A minibinder for methionine sulfoxide reductase MsrB

A protein surface built from loops and strands, with greasy side chains lying among acids and bases, poses an awkward problem: a binder must displace water without stranding charges or unpaired hydrogen-bonding groups. Here that surface belongs to peptide methionine sulfoxide reductase MsrB from Bacteroidota, and the binder has 66 residues. All structures and shifts in binding below are computed, not measured.

Target sequence: MKLYKQLLVLPAIAFSFIACMQANKSEKVITEAKSTMQEQPVLSLTDTSLKKVIKTDAEWKKVLTANEYSVLREKGTERPFQNEFNGNHKKGHYFCAACKLPLFSSEAKFESGTGWPSFYAPINKNRVKEVVDKSMGMVRGEIVCARCDGHLGHLFDDGPRPTGLRYCMNSAAMLFQESK

Starting binder: MSAGAEEFRLLFEAVAVATDPEIDALVRRFAREHGYTLEEARYLVRRVRRSVRYVRRTGVLRFGMP

Computed backbone of the complex, before any changes:
């Protein structure tokens, strides 16, 4: 009976290693892609240039990943919990993934428990725009990047002090740059 | 529509018509079909139930998706 159990465990261990390696490979590929994009020039935190960035859908598809395009240009939503910045507790700043405008600071990030990254305020109110959204048969405040009009997420009034607001953002719409 | 947005929309619609006895089965089905833990699925369903009740009263969505 002991020898029989040892033989069965060897195949199970091999499958566990394969599944673990596959999960690690997927996480590494996602992290590496995000790191490469975060190495692209972002605007300075003090740069308030709102000179519009206007591109065609075809042009955006050439410079955005499929996931970024789906969110930023097609108003898609990421799955809860399975997105890069929901669990990001690092200090730093979040930028529009499309036009590189600085949008949010980690200082305004809070744990909402929703499965998506949440902020109680942007870096400055002029970095985002609120647009009325009647999709889904409901009225919501859509939040778009003030520079490129890329879809970022939605605004809710169930947030913490000091604003009482919750900017519920898609990770794929943002790049993160860690502060020292 | 993205997979995340469609997933949330379908959950919202299912919760909106579910009776109290049906909620536990909905949680288990949603967890299985979408790859959530039971704890995650139960949390999402609870949040959506609250949002459905609030939307019905006010026309305003809270605790929704981005």
């Amino acid at each position: 009976m002991k020898l029989y159990k040892q033989l069965l465990v060897l195949p199970a261990i091999a499958f566990s290693f394969i599944a673990c390696m596959q999960a690690n490979k997927s996480e590494k590929v996602i992290t590496e892609a995000k790191s490469t994009m975060q190495e692209q020039p972002v605007l300075s935190l003090t740069d308030t240039s709102l000179k519009k960035v206007i591109k065609t859908d075809a042009e955006w598809k050439k410079v955005l990943t499929a996931n970024e395009y789906s969110v930023l240009r097609e108003k898609g939503t990421e799955r809860p919990f399975q997105n890069e910045f929901n669990g990001n507790h690092k200090k730093g700043h979040y930028f529009c993934a499309a036009c590189k405008l600085p949008l949010f600071s980690s200082e305004a990030k809070f744990e909402s428990g929703t499965g998506w990254p949440s902020f109680y305020a942007p870096i400055n109110k002029n970095r985002v725009k609120e647009v009325v959204d009647k999709s889904m048969g409901m009225v919501r405040g859509e939040i778009v990047c003030a520079r490129c009009d890329g879809h970022l997420g939605h605004l809710f009034d169930d947030g913490p002090r000091p604003t009482g607001l919750r900017y519920c953002m898609n990770s794929a719409a943002m790049l993160f740059q860690e502060s020292k | 529509m993205s997979a995340g947005a469609e997933e949330f929309r379908l959950l919202f619609e299912a919760v909106a018509v579910a009776t109290d006895p049906e909620i536990d089965a909905l949680v288990r089905r949603f967890a299985r079909e979408h790859g959530y833990t039971l704890e995650e699925a139960r949390y999402l369903v609870r949040r959506v139930r609250r949002s459905v009740r609030y939307v019905r009263r006010t026309g305003v969505l809270r605790f929704g998706m981005p």

Each round alters the current lead, the best binder so far, and changes carry forward only when they improve on it.

Round 1 makes Y36E in a binder loop. The start has no reliable placement on the target, so its contacts are unknown. Built into it, Y36E is predicted to loosen binding. The variant cannot be placed either, leaving no structural explanation.

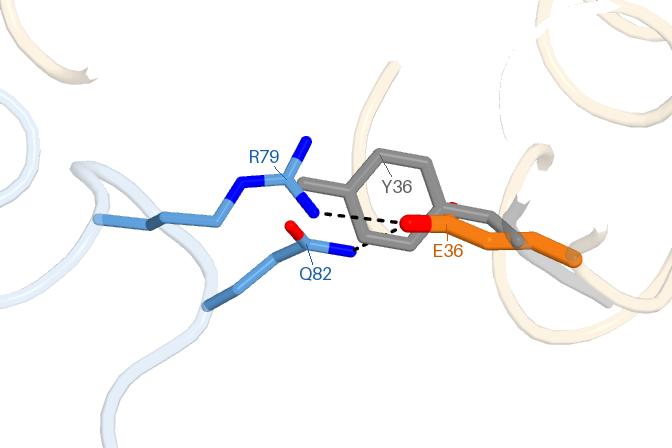
Y36E near target Arg79 and Gln82, with the old side chain gray, the new one orange and target residues blue. Dashes in these pictures mark polar contacts in a single prediction; the discussion ignores those that don't recur across predictions.

Round 2 tries F8D in the first helix, again without known contacts. Predicted binding after the change is weaker, and the placement stays uncertain.

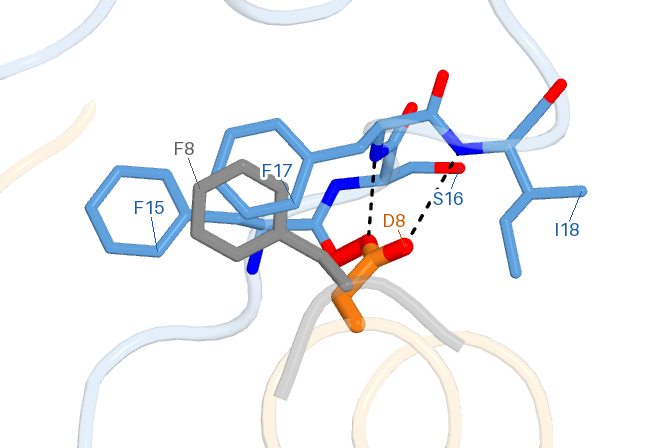
F8D with target Phe15, Ser16, Phe17 and Ile18.

Round 3 pairs F8Y with L44D in the third helix. This binder is a weaker predicted hit than the start. It too lacks a dependable pose, and neither change can be singled out.

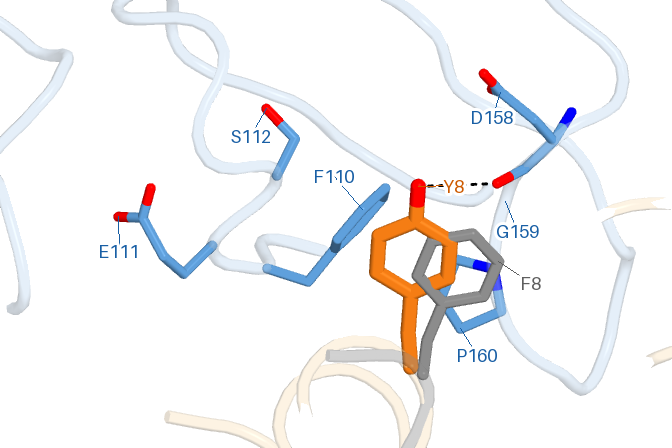
F8Y with target residues including Phe110, Glu111 and Asp158.

Round 4 makes R47Y, replacing a third-helix arginine with no known partners. The change is strongly favorable for predicted binding and gives a new lead. The binder now has a defined pose, with Tyr47 resting against target Thr114 and Arg166 and hydrogen-bonding to the latter. Arginine may have repelled Arg166, whereas tyrosine offers a neutral ring and a hydroxyl.

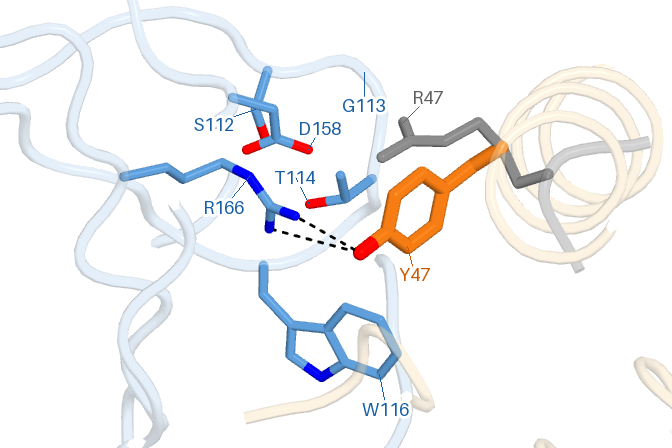
R47Y with target Thr114, Trp116, Arg166 and their neighbors.

Round 5 tries E40D, shortening a glutamate that leans on target Phe81. Introduced into the current lead, it roughly preserves modelled binding and is not kept. Aspartate still reaches the ring, so the extra methylene seems to matter little.

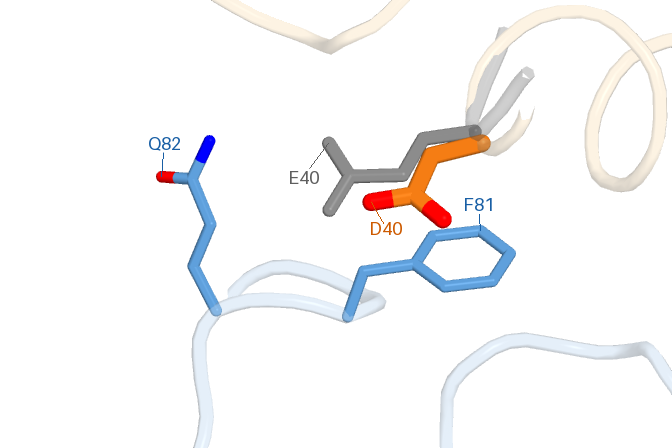
E40D with target Phe81 and Gln82.

Round 6 makes Y36D, where the tyrosine lies across target Arg79, Pro80 and Gln82. Computed binding afterward is far weaker, and the binder loses its defined pose. A short carboxylate probably cannot replace the broad ring covering this loop.

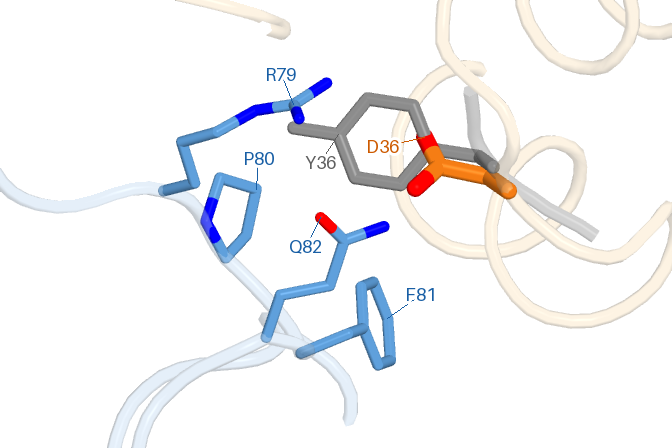
Y36D with target Arg79, Pro80, Phe81 and Gln82.

Round 7 replaces the same tyrosine through Y36I. The result is a far weaker predicted hit than the current lead. Ile36 meets target Phe81, but the binder shifts, and its His34 and Gly35 lose backbone hydrogen bonds to target Arg79 and Gln82. Hydrophobicity alone appears insufficient; tyrosine's shape may keep the neighboring backbone aligned.

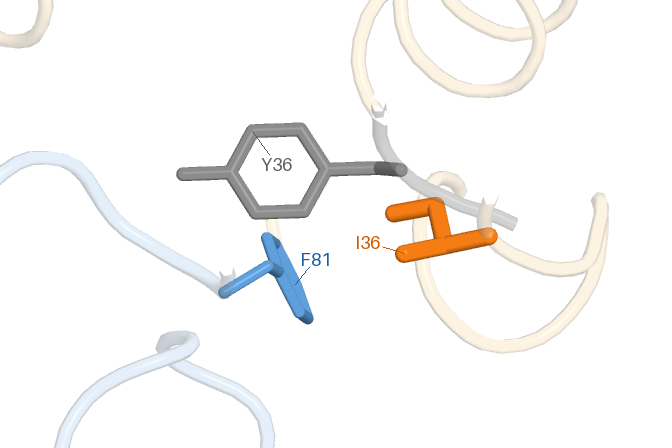
Y36I with target Phe81.

Round 8 combines E40A, L44F and R62K. Glu40 touches target Phe81, Leu44 touches target Pro80, and Arg62 lies against target Arg140 and Phe156 while pairing with Asp157. The set is strongly unfavorable for predicted binding. Ala40 retains its contact and Phe44 adds target Phe81 and Trp116, but Lys62 keeps only the salt bridge, and binder Phe8 leaves Trp116. Crowding by the new ring or lost arginine packing could be responsible.

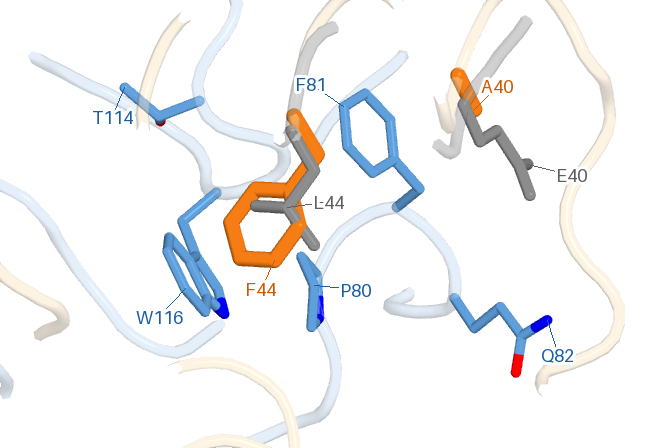
L44F and E40A with target residues including Pro80, Phe81 and Trp116.

Round 9 makes S51E at a serine with no consistent target partner. Added to the current lead, it tightens predicted binding and is kept. Glu51 sits near target Asp158, a like charge, so its own contact does not explain the gain. The pose shifts, however, bringing binder Leu44 onto target Phe81 and binder Arg62 into a salt bridge with Asp158. The benefit may be indirect.

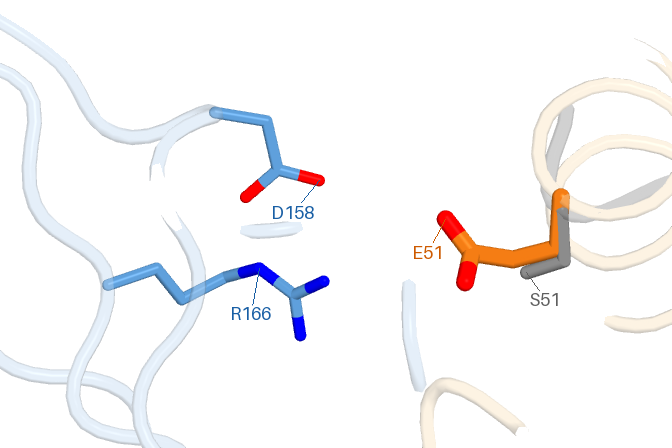
S51E with target Asp158 and Arg166.

Round 10 combines A5E, E7L and Y43R. On the target, Ala5 grazes Thr77, Glu7 forms a salt bridge with Arg79, and Tyr43 rests on Phe81. Modelled binding after these changes is stronger, and all three carry forward. Glu5 now meets target Met136, Leu7 covers target Pro80, and Arg43 stays on Phe81. Trading a salt bridge for nonpolar packing may help, since charges are costly to strip of water, but no change is tested alone.

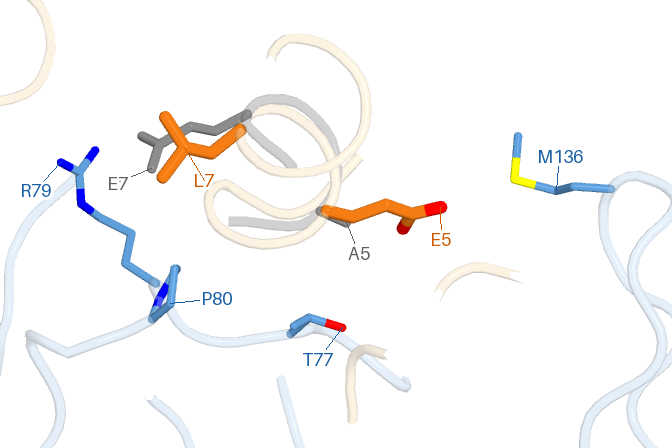
E7L and A5E with target Thr77, Arg79, Pro80 and Met136.

Round 11 tries E40D, R50N and P66I. Glu40 touches target Phe81, Arg50 pairs with target Asp158, and the terminal Pro66 nestles among target Thr77, Trp116, Cys168, Met169 and Asn170. This binder is a weaker predicted hit. Asp40 holds its contact, but Asn50 has no lasting partner and Ile66 only brushes target Arg140 and His154. Since E40D was neutral earlier, the lost salt bridge and proline packing are the likelier causes.

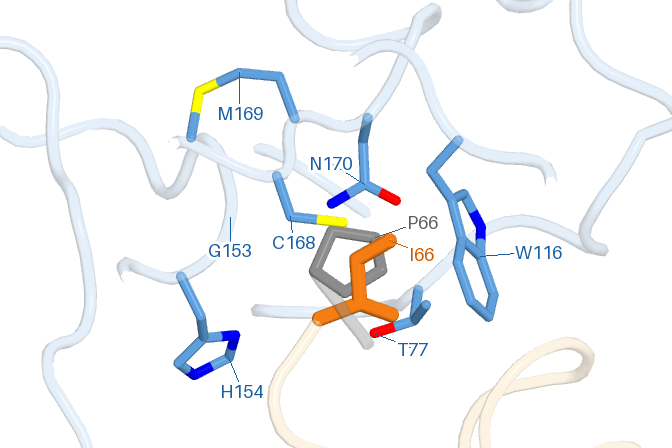
P66I with target residues including Thr77, Trp116 and Cys168.

Round 12 makes F8V and F63L, trimming rings that touch target Trp116 and Met138, respectively. The pair is favorable for computed binding and joins the current lead. Both smaller residues keep those partners. Binder Tyr47 gains target Trp116 while losing its hydrogen bond to Arg166, binder Val60 reaches target Val139, and binder Arg9 hydrogen-bonds to the backbone of target Met136. Less bulk may let the surfaces settle together.

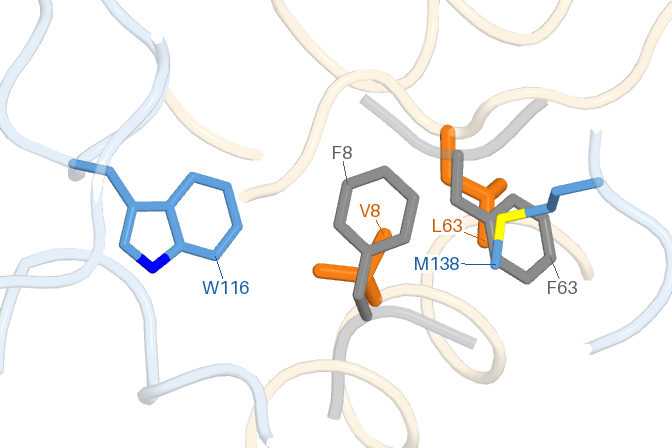
F63L and F8V with target Trp116 and Met138.

Round 13 tries R43L at the arginine lying on target Phe81. Placed in the current lead, it loosens predicted binding. Leucine still touches the ring, so the local contact offers no explanation. Farther away, binder Ser2 loses its hold on target Gly76 and Thr77, which may contribute.

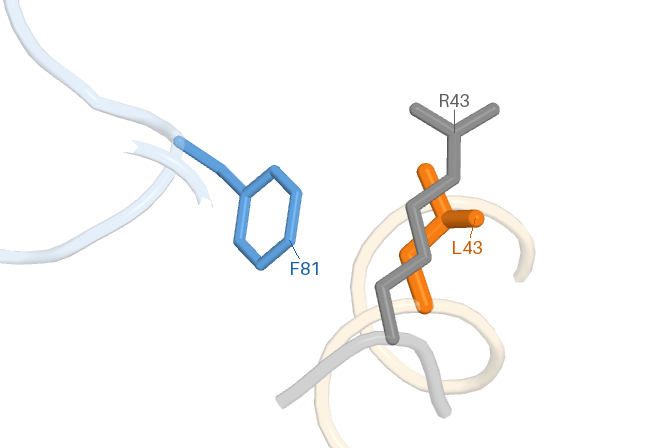
R43L with target Phe81.

Round 14 combines V8N, L61V and R62E. Val8 touches target Trp116, Leu61 touches target Met138 and pairs backbones with Val139, and Arg62 engages target Phe156, Asp157 and Asp158. Expected binding afterward is far weaker. Asn8 and Val61 make no stable contacts, and Glu62 merely skims target Arg140. Reversing a charge beside two aspartates is probably costly, though the lost packing may matter too.

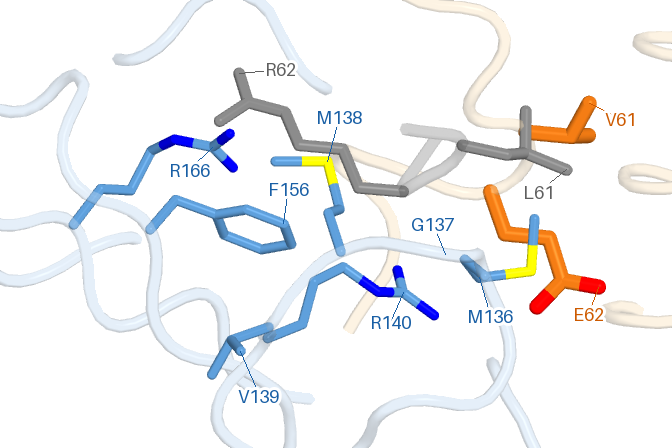
R62E and L61V with target residues including Met138, Val139, Arg140 and Phe156.

Round 15 makes M65Q, where methionine fits against target Thr77, Trp116 and Met138 and its backbone bonds to Arg140. The glutamine variant is a far weaker predicted hit. Gln65 touches and hydrogen-bonds to Thr77 but gives up the other partners. With similar length and greater polarity, it suggests that this spot needs nonpolar packing.

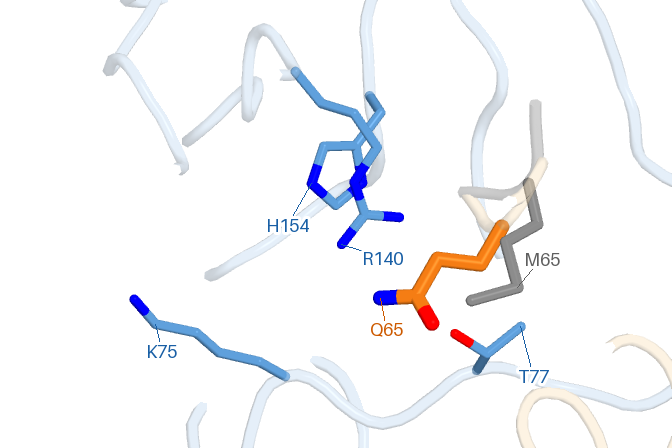
M65Q with target Lys75, Thr77, Arg140 and His154.

Round 16 pairs G35N with P66Y. The Gly35 backbone bonds to target Gln82, while Pro66 occupies its niche beside target Trp116 and Cys168. The pair is strongly unfavorable for modelled binding. Asn35 keeps its bond, but Tyr66 makes only a backbone hydrogen bond to target Arg140, and the pose shifts. As with isoleucine, losing proline's compact fit is a plausible cause, although a cost from replacing glycine cannot be excluded.

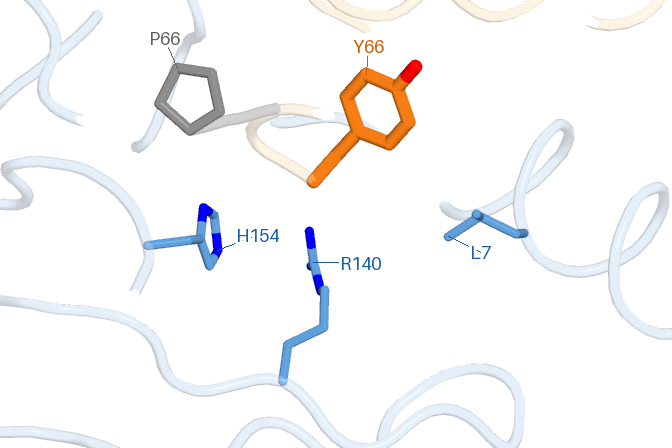
P66Y with target Leu7, Arg140 and His154.

Round 17 tries R43S, again at the arginine on target Phe81. Built into the current lead, it roughly preserves predicted binding and is not adopted. Serine still touches the ring, suggesting that neither length nor positive charge is essential here.

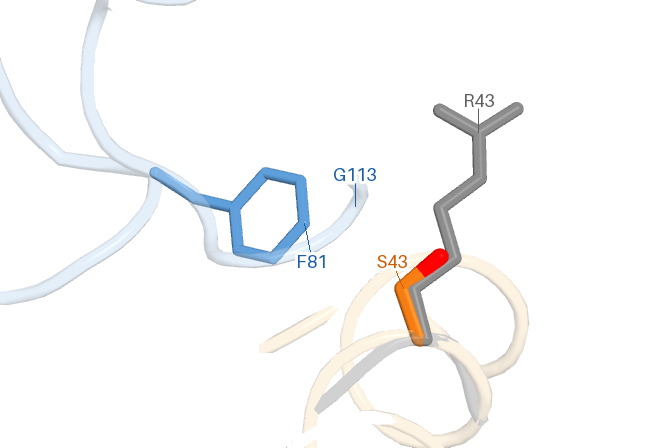
R43S with target Phe81 and Gly113.

The best design of the series is the one from round 12, carrying A5E, E7L, F8V, Y43R, R47Y, S51E and F63L. It has a confidently modelled interface and is predicted to bind far better than the start.

Its sequence: MSAGEELVRLLFEAVAVATDPEIDALVRRFAREHGYTLEEARRLVRYVRREVRYVRRTGVLRLGMP

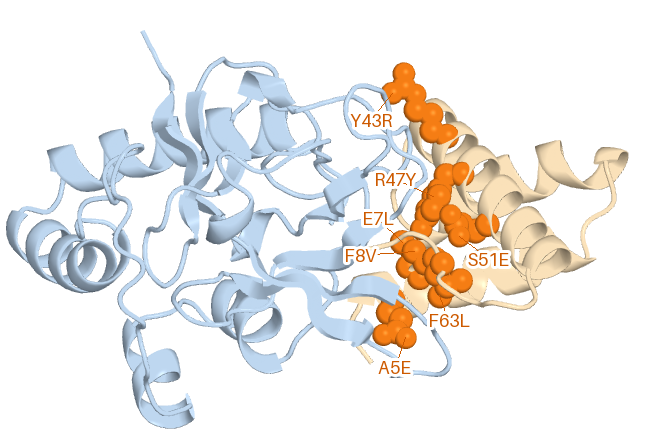
The whole final complex, with the target pale blue, the binder pale orange and side chains that differ from the start as orange spheres.

Against this target, the predictions favor tyrosines at binder positions 36 and 47, one covering the target loop from Arg79 to Gln82 and the other meeting target Thr114 and Trp116. In the binder's tail, they favor methionine at 65 against target Trp116 and Met138. Evidence from combined changes also supports a compact proline at 66, arginine at 62 facing target Asp157 and Asp158, and aliphatic residues at 7, 8, 61 and 63. Glutamate is preferred to serine at 51, perhaps indirectly, while position 40 accepts either acid and position 43 accepts arginine or serine.

The predictions argue against an acid or isoleucine at binder position 36, leucine at 43, arginine at 47 and glutamine at 65. More tentatively, they disfavor a negative charge at 62 and bulkier replacements for the terminal proline.